Changes to a minibinder against a Rhabditida metalloendopeptidase

The binder covers a mostly helical surface of a metalloendopeptidase from Rhabditida nematodes. One helix near the start of the target chain and another near its end present a mixture of aliphatic, aromatic and charged side chains. All structures and outcomes here are computed by a structural model and, however plausible, have not been checked by experiment.

Target sequence: MLEANEKRTCIVRRIVQHELLHVIGLWHEHMRHDRDDYIKIHYENVRENHLNQNFRKLSPSEVTTYNVPYDYRSVMHYGARAFTKNGKITIETLDPKFQDIIGKSEGATPSDYRKVCEIYS

Starting binder, 93 residues: SLERMARLLIRYLDMILRIVDEEGEEYKRTTKEHGLPNPERDRKMANAVSKIKTELRKFKKRVQNKELSDKELIDISENPEEWLEKFLKKVLQ

Here is the predicted structure of the unmutated complex.
């Protein structure tokens, strides 16, 4: 049943922010060229038709990370089981404190907005 | 009941409309704090917010006018956030 509550409001806000930030040029955080310093992709658990389009690494010429650290809390970060084919994790955080945090942010972070400004500077 | 589902879906759509408006205003506030207006970026954001609101209002009218099939209404009610993700991606493609 569709009942409004604080949890549903937070989920909806995250979805809206995520899609709006894509409009102005932000990519998913796990696609950063430096992502391998922060996460491990379990390719064996990812649906095959999503490997290239959703899990490829962007080149430094496609996305800027200059002066903006990797942000596990980014509204653009996939969750631990994004595109899983078997229910197992597809994204493991190298800092284990963030394993249950990725994909659950309540909204855009200061780092997300800093990246927007870098893209359009 | 199906009538109750439709009423709850309308309230859900109204909540989304409020959130989209709030996010458009938050974008303006945050970019002003950085002191870096960018006409192209700002126009893209304004256009996206406007387009989402227009399409949500159209969909809300379809619900109010009982233009959804029973299956569509049930499917949305069972997985509303999944529906929202697909809706927004389609609108903004």
């Amino acid at each position: 049943m569709l009942e409004a509550n604080e949890k549903r409001t937070c989920i909806v806000r995250r979805i809206v922010q995520h899609e709006l930030l894509h409009v102005i040029g932000l990519w998913h955080e796990h696609m950063r060229h430096d992502r391998d310093d922060y996460i491990k992709i379990h390719y064996e658990n990812v649906r095959e038709n999503h490997l290239n389009q959703n899990f490829r690494k962007l080149s430094p010429s496609e996305v800027t990370t200059y002066n903006v650290p990797y942000d596990y809390r980014s509204v653009m970060h996939y969750g631990a089981r994004a595109f899983t084919k078997n229910g197992k994790i597809t994204i493991e955080t190298l800092d284990p404190k963030f394993q249950d945090i990725i994909g659950k942010s309540e909204g855009a972070t200061p780092s997300d907005y800093r990246k927007v400004c870098e893209i359009y500077s | 009941s199906l009538e109750r589902m439709a009423r709850l879906l309308i309230r859900y759509l109204d909540m989304i409309l409020r959130i989209v408006d709030e996010e458009g205003e938050e974008y303006k506030r945050t970019t002003k704090e950085h002191g870096l207006p960018n006409p192209e970026r700002d126009r893209k954001m304004a256009n996206a917010v406007s387009k989402i609101k227009t399409e949500l209002r159209k969909f809300k009218k379809r619900v109010q006018n009982k233009e959804l099939s029973d299956k569509e209404l049930i499917d949305i009610s069972e997985n509303p956030e999944e529906w929202l993700e697909k809706f927004l991606k389609k609108v903004l493609q």

Every change is in the binder. Each variant is built on and compared with the baseline, the best design up to that point.

1. The variant combines p.Ile19Val, p.Asn38Lys and p.Leu88Met. Ile19 in helix 1 rests on target Val12, Arg13 and Val16, loop residue Asn38 hydrogen-bonds to the backbone of target Tyr120, and Leu88 in helix 5 meets target Ile15, Val16 and Glu19. Predicted binding is essentially unchanged. Val19 and Lys38 keep those contacts, while Met88 loses only Ile15, so the substitutes probably do much the same work.

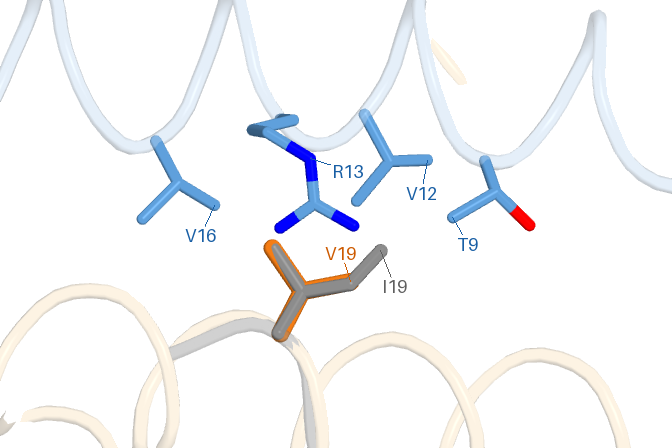
Binder p.Ile19Val beside target Thr9, Val12, Arg13 and Val16, with the old side chain gray, the new one orange and target residues blue. Each close-up shows one of several predicted models, with close polar atoms joined by dashes; only those that persist from model to model count as bonds in the text.

2. The change p.Met45Leu replaces a helix 3 residue lying against target Leu20 and Ile24. It leaves predicted binding about the same. Leucine reaches the same partners, suggesting that either nonpolar side chain suits this greasy patch.

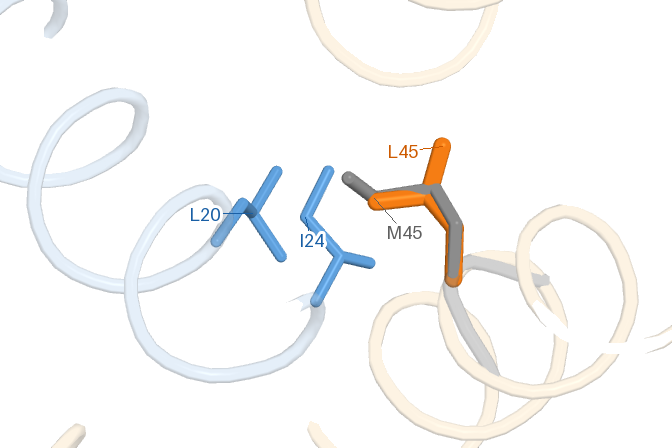
Binder p.Met45Leu with target Leu20 and Ile24.

3. Here p.Met15Pro, p.Glu23Arg and p.Met45His come together. Met15 in helix 1 touches target Thr9 and Val12, and Met45 covers target Leu20 and Ile24. Loop residue Glu23 forms a salt bridge with target Arg13 and a hydrogen bond with target Gln17. Predicted binding is sharply reduced, and the binder cannot be placed reliably. Proline may disrupt helix 1, arginine may repel target Arg13, and histidine brings polarity to a hydrophobic patch. Their effects cannot be separated.

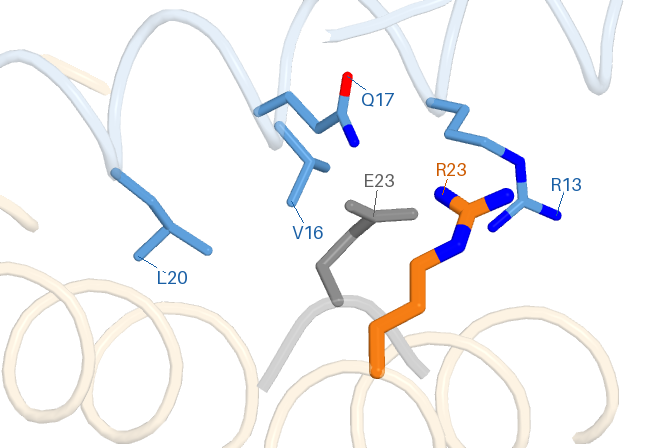
Binder p.Glu23Arg, superposed on the baseline's pose, with target Arg13, Val16, Gln17 and Leu20.

4. The changes are p.Ile19Leu, p.Lys44Thr and p.Glu81Arg. Ile19 sits on target Val12, Arg13 and Val16, and Lys44 in helix 3 only grazes the target. Glu81 in helix 5 pairs with target Arg8 and lies along target Ile11 and Ile15. Predicted binding holds steady. Leu19 trades target Val16 for Thr9, Thr44 meets target Ile24, and Arg81 keeps the isoleucine contacts. The lost salt bridge appears dispensable in this combination.

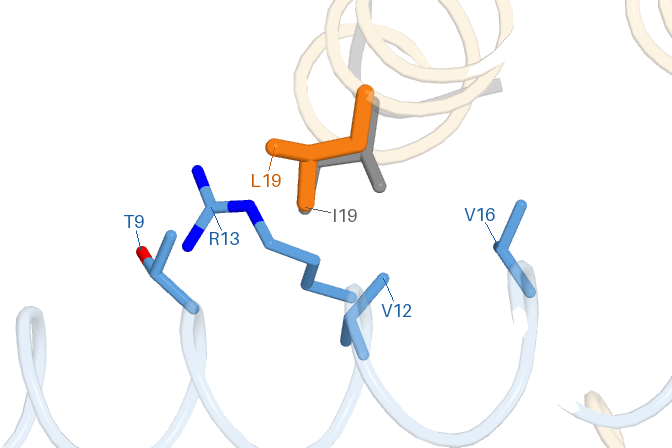
Binder p.Ile19Leu with target Thr9, Val12, Arg13 and Val16.

5. This variant carries p.Leu9Phe, p.Arg41Pro and p.Glu85Lys. Leu9 in helix 1 touches target Leu2, Arg41 in helix 3 reaches target Ile24, Val116 and Tyr120, and Glu85 in helix 5 lies on target Ile15. Predicted binding is improved, and all three changes enter the baseline. Phe9 has no lasting contact, and Lys85 stays on Ile15. Pro41 rests against Tyr120, which gains packing from binder Glu40 and a hydrogen bond from binder Lys44. Proline fits well near the start of a helix and may settle this segment around the tyrosine, though no change is tested alone.

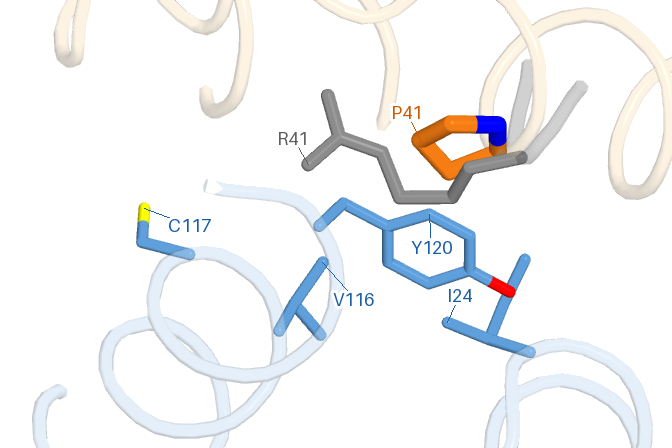
Binder p.Arg41Pro with target Ile24, Val116, Cys117 and Tyr120.

6. The pair p.Glu23Gln and p.Lys44Trp replaces the glutamate bonded to target Arg13 and Gln17 and the lysine bonded to target Tyr120. Predicted binding is reduced. Gln23 keeps the bond to Gln17, but both it and binder Glu22 lack a salt bridge to Arg13. Trp44 lies on target Ile24 instead, and binder Glu40 also leaves Tyr120. Disturbing both regions at once may be the cost, without either loss being decisive alone.

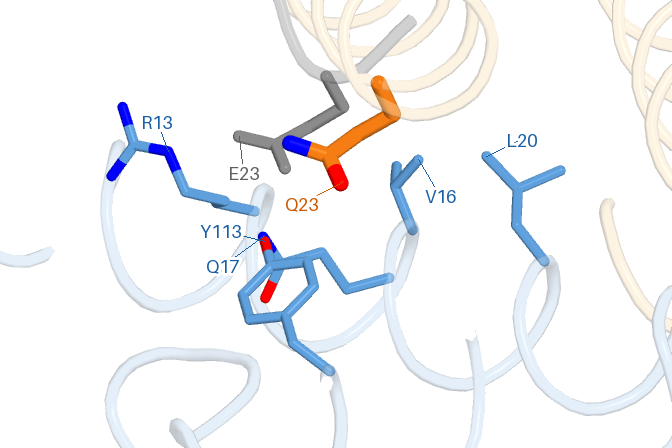
Binder p.Glu23Gln with target Arg13, Val16, Gln17, Leu20 and Tyr113.

7. With p.Glu22Lys, p.Pro80Ala and p.Glu81Gln, the variant replaces loop residue Glu22, paired with target Arg13, and Glu81, paired with target Arg8. Pro80 in helix 5 only brushes Arg8. There is no clear shift in predicted binding. Lys22 and Ala80 make no persistent contact, and Gln81 keeps only target Ile11. These salt bridges probably contribute little, as is common where water competes for the charges.

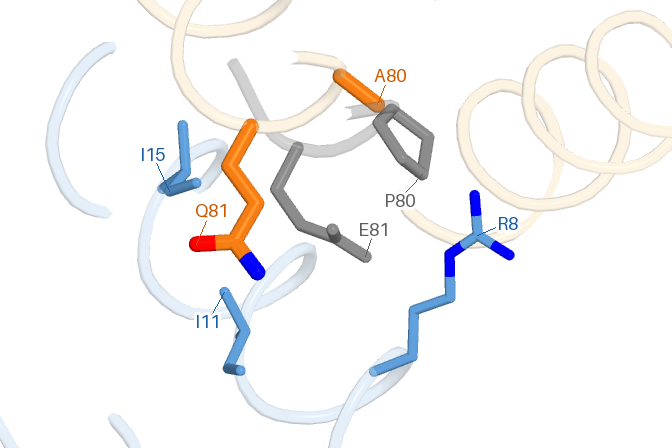
Binder p.Glu81Gln and p.Pro80Ala with target Arg8, Ile11 and Ile15.

8. On its own, p.Ile19Met replaces the side chain spanning target Thr9, Val12, Arg13 and Val16. Predicted binding is about level with the baseline. Methionine keeps all but Thr9, and binder Tyr27 gains target Val116. Together with the valine and leucine variants, this suggests that position 19 accepts several nonpolar shapes.

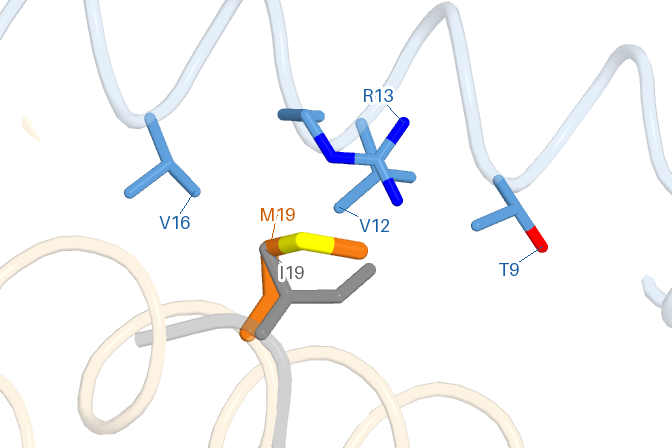
Binder p.Ile19Met with target Thr9, Val12, Arg13 and Val16.

9. The change p.Leu8Ile affects a helix 1 residue with no regular target partner in the baseline. Predicted binding is effectively unchanged. Isoleucine finds no partner either, so this swap between isomers probably matters little to the interface.

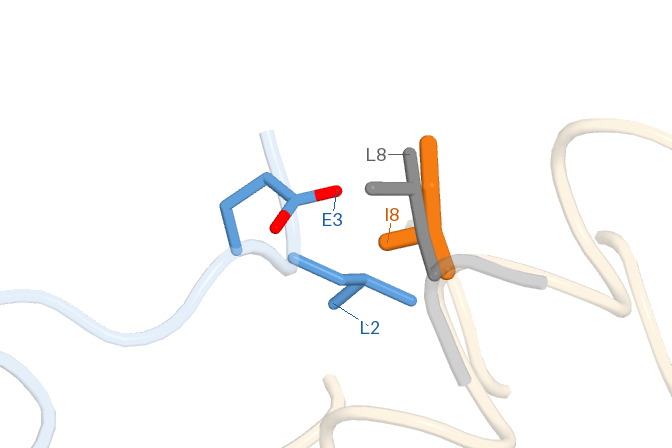
Binder p.Leu8Ile with target Leu2 and Glu3.

10. The variant joins p.Glu23Ser, p.Leu36Gly and p.Pro41Asp. Glu23 contacts target Arg13, Val16 and Gln17, loop residue Leu36 covers target Cys117, and Pro41 leans on target Tyr120. The result is reduced predicted binding. Ser23 keeps only Gln17, and Gly36 has no side chain to cover the cysteine. Asp41 hydrogen-bonds to Tyr120, but binder Glu40 and Lys44 let go of it. New hydrogen bonds, including those from binder Glu26 to target Gln17 and Tyr113, apparently do not offset the lost packing and a possibly looser loop.

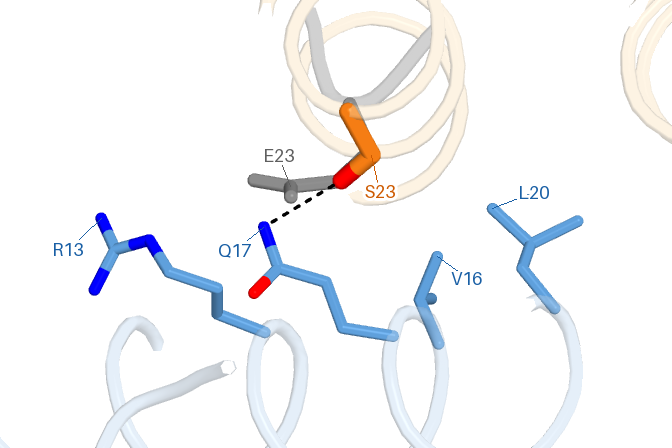
Binder p.Glu23Ser with target Arg13, Val16, Gln17 and Leu20.

11. The single change p.Pro37Lys lies in the loop before helix 3, where the proline has no stable target contact. Predicted binding is improved, and Lys37 joins the baseline. The lysine has no stable contact either, so the contacts do not explain the gain. An effect on loop shape or overall charge is possible.

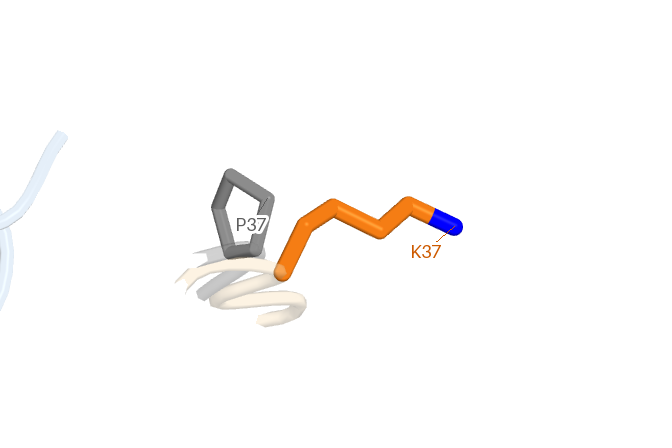
Binder p.Pro37Lys, with no target residue near enough to draw.

12. The changes p.Glu23Pro and p.Glu81Tyr replace the glutamate on target Arg13, Val16 and Gln17 and the glutamate along target Ile11 and Ile15. This variant shows improved predicted binding, and both changes are carried forward. Tyr81 spreads across target Arg8, Ile11, Val12 and Ile15. Pro23 gives up the old contacts, showing that the salt bridge here is not essential. In helix 2, binder Glu26, Thr30 and Thr31 gain target Tyr113, Arg114 and Cys117, respectively. Proline may reposition that helix while tyrosine covers nonpolar surface, but neither can take sole credit.

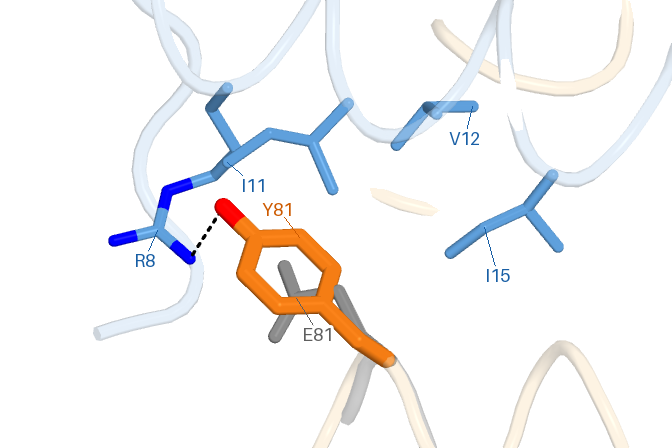
Binder p.Glu81Tyr with target Arg8, Ile11, Val12 and Ile15.

13. The variant brings together p.Met15Gln, p.Lys44His and p.Tyr81Lys. Met15 lies on target Arg8, Thr9 and Val12, Lys44 bonds to target Tyr120, and Tyr81 covers target Arg8, Ile11, Val12 and Ile15. Predicted binding is greatly reduced. Gln15 offers only a hydrogen bond to Thr9, His44 touches Tyr120 without bonding, and Lys81 keeps just the isoleucines. Losing the methionine's nonpolar packing is a plausible cause, though it is not isolated.

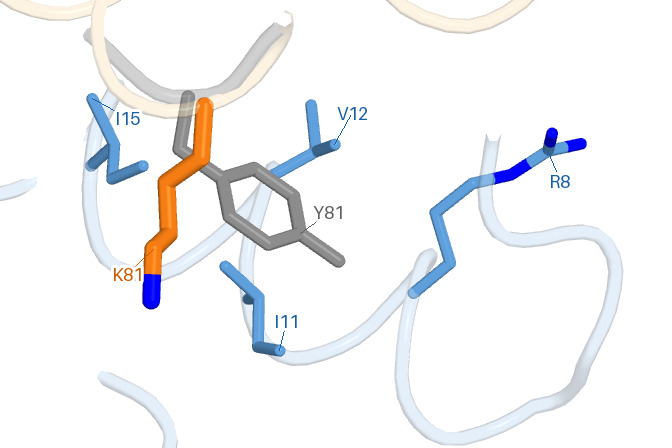
Binder p.Tyr81Lys with target Arg8, Ile11, Val12 and Ile15.

14. Alone, p.Pro41Ile replaces the proline nestled against target Val116 and Tyr120. A large reduction in predicted binding follows. Ile41 reaches target Ile24, Ile119 and Tyr120, but binder Ile19 and Val20 lose target Val16, and binder Thr30 loses target Arg114. The branched side chain may shift the whole binder, so that local gains cost contacts elsewhere. Proline's backbone rigidity may matter as well.

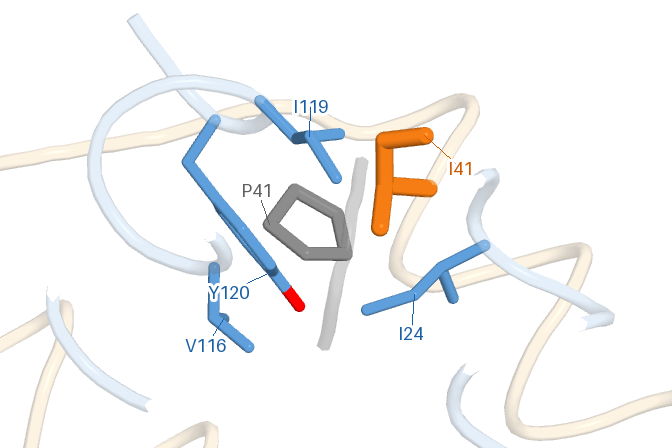
Binder p.Pro41Ile with target Ile24, Val116, Ile119 and Tyr120.

15. The change p.Leu84Arg falls in helix 5, where leucine sits on target Val12 and Ile15. Predicted binding is severely reduced, with no trustworthy model of the complex. A long, charged side chain probably cannot fit against this hydrophobic pair without clashing or losing its surrounding water.

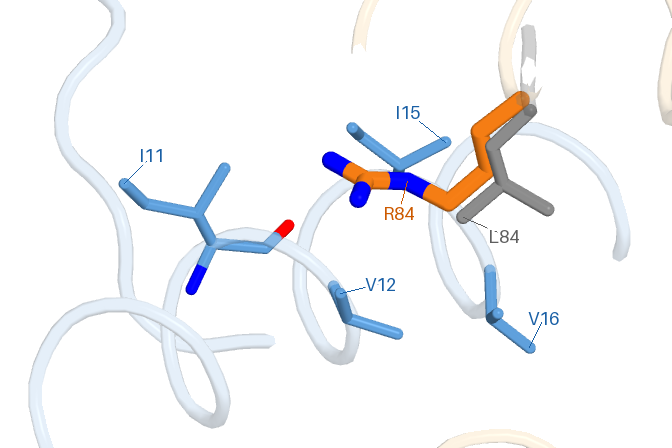
Binder p.Leu84Arg, superposed on the baseline's pose, with target Ile11, Val12, Ile15 and Val16.

16. Here the changes are p.Val49Ala, p.Ser77Val and p.Tyr81Glu. Val49 in helix 3 touches target Leu20, Ser77 in helix 4 has no consistent partner, and Tyr81 covers target Arg8, Ile11, Val12 and Ile15. The variant has much reduced predicted binding. Ala49 falls short of Leu20, Val77 finds target Leu2, and Glu81 pairs with Arg8 but leaves Val12. Binder Ile19 and Val20 also lose target Val16. Thinner hydrophobic packing may be responsible, although no single change can be blamed.

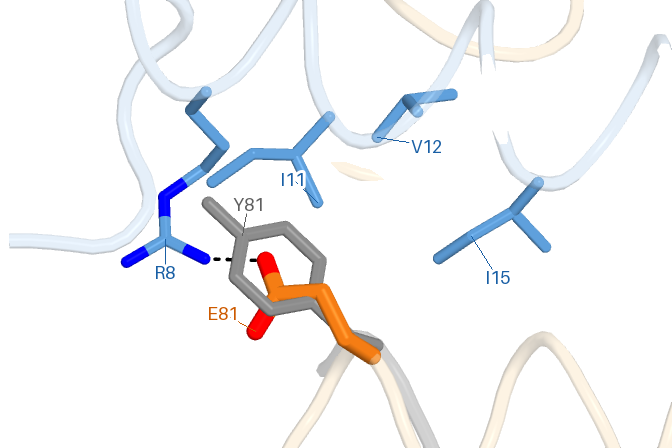
Binder p.Tyr81Glu with target Arg8, Ile11, Val12 and Ile15.

17. The pair p.Leu36Tyr and p.Leu84Met replaces the leucine on target Cys117 and Tyr120 and the leucine on target Val12 and Ile15. Predicted binding is strongly reduced. Both new residues keep those partners, and Tyr36 adds target Ser121 and a hydrogen bond to the Tyr120 backbone. However, binder Thr30, His34 and Tyr81 lose target Arg114, Cys117 and Ile15, respectively. Either substitute may displace its neighbors, which would suggest that shape matters as well as hydrophobicity.

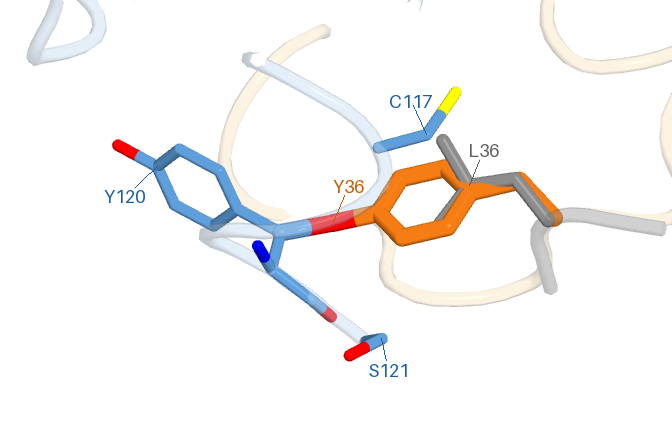
Binder p.Leu36Tyr with target Cys117, Tyr120 and Ser121.

18. The variant pairs p.Lys44Leu with p.Tyr81Lys, replacing the lysine bonded to target Tyr120 and the tyrosine over target Arg8, Ile11, Val12 and Ile15. Predicted binding stays roughly where it was, and the baseline stands. Leu44 lies against Tyr120, Lys81 keeps the isoleucines, and binder Ile16 takes up Val12 as binder Met15 leaves it. Neither the hydrogen bond nor the ring seems indispensable. Since Lys81 is tolerated here, the loss in variant 13 more likely involves Gln15 or His44.

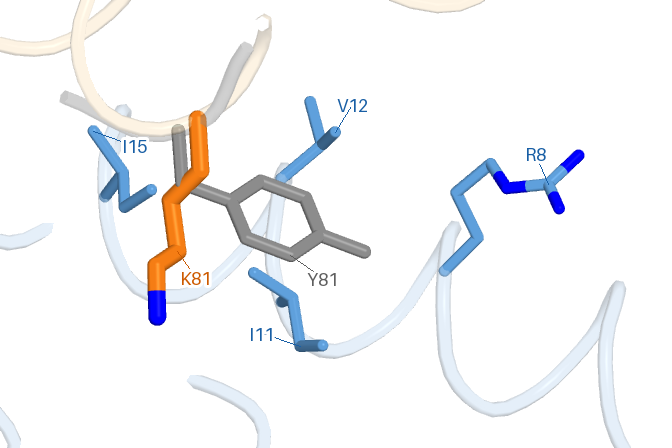
Binder p.Tyr81Lys with target Arg8, Ile11, Val12 and Ile15.

19. The changes p.Phe9Leu and p.Tyr81Asp replace a phenylalanine with no steady partner and the tyrosine over target Arg8, Ile11, Val12 and Ile15. Predicted binding is comparable to the baseline, which is kept. Leu9 regains target Leu2, Asp81 pairs with Arg8 while touching the isoleucines, and binder Ile16 again meets Val12. These contacts may compensate for the ring. Tolerance of an acid here also points toward Ala49 or Val77 in the loss of variant 16.

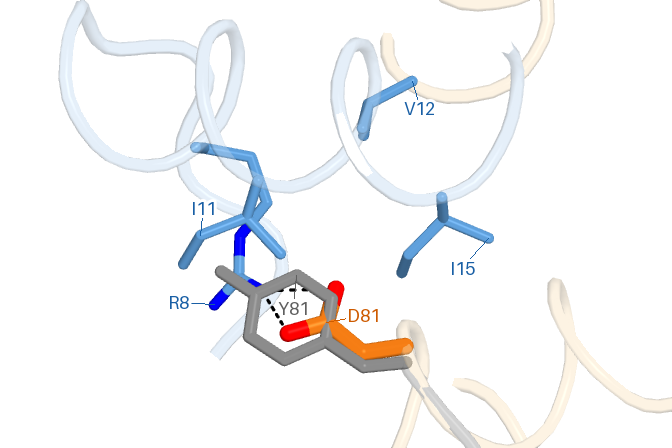
Binder p.Tyr81Asp with target Arg8, Ile11, Val12 and Ile15.

The best design overall is variant 12, which carries p.Leu9Phe, p.Glu23Pro, p.Pro37Lys, p.Arg41Pro, p.Glu81Tyr and p.Glu85Lys. Its predicted binding is greatly improved over the start, and its interface is modelled with confidence.

Final binder: SLERMARLFIRYLDMILRIVDEPGEEYKRTTKEHGLKNPEPDRKMANAVSKIKTELRKFKKRVQNKELSDKELIDISENPYEWLKKFLKKVLQ

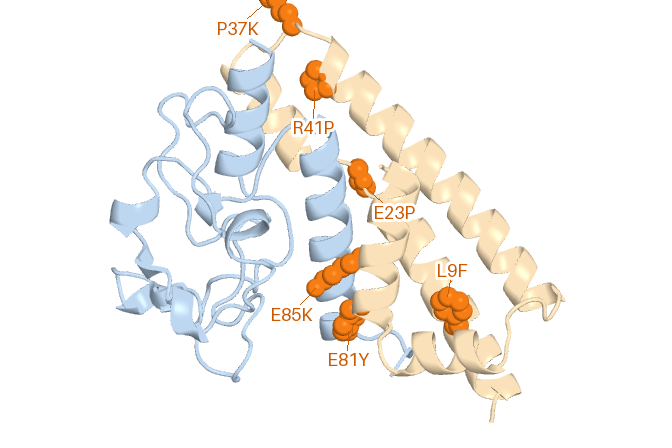
The final complex, with the target pale blue, the binder pale orange and side chains that differ from the start as orange spheres.

Along the target's first helix, the predictions favor continuous nonpolar cover. Binder Met15, Ile19, Leu84 and Leu88 lie over target Val12, Ile15 and Val16, while binder Met45 and Val49 cover target Leu20. Positions 19, 45 and 88 accept similar hydrophobic residues. Leucine is the safest choice at 84, methionine at 15 and valine at 49, although the last two are changed only in combinations. Tyrosine gives broad cover at 81, but charged and polar residues can also serve there.

At the other helix, the predictions favor a close fit around target Cys117 and Tyr120, with binder Leu36, a compact Pro41 and helix 2 lying alongside. Binder Pro23 and Lys37 accompany gains without steadily touching the target themselves. The things to avoid are arginine at 84, isoleucine at 41 and, less certainly, proline or polar residues at 15 and much smaller or larger residues at 36. Salt bridges to target Arg8 and Arg13 appear optional, and the predictions give no reason to trade hydrophobic fit for extra hydrogen bonds.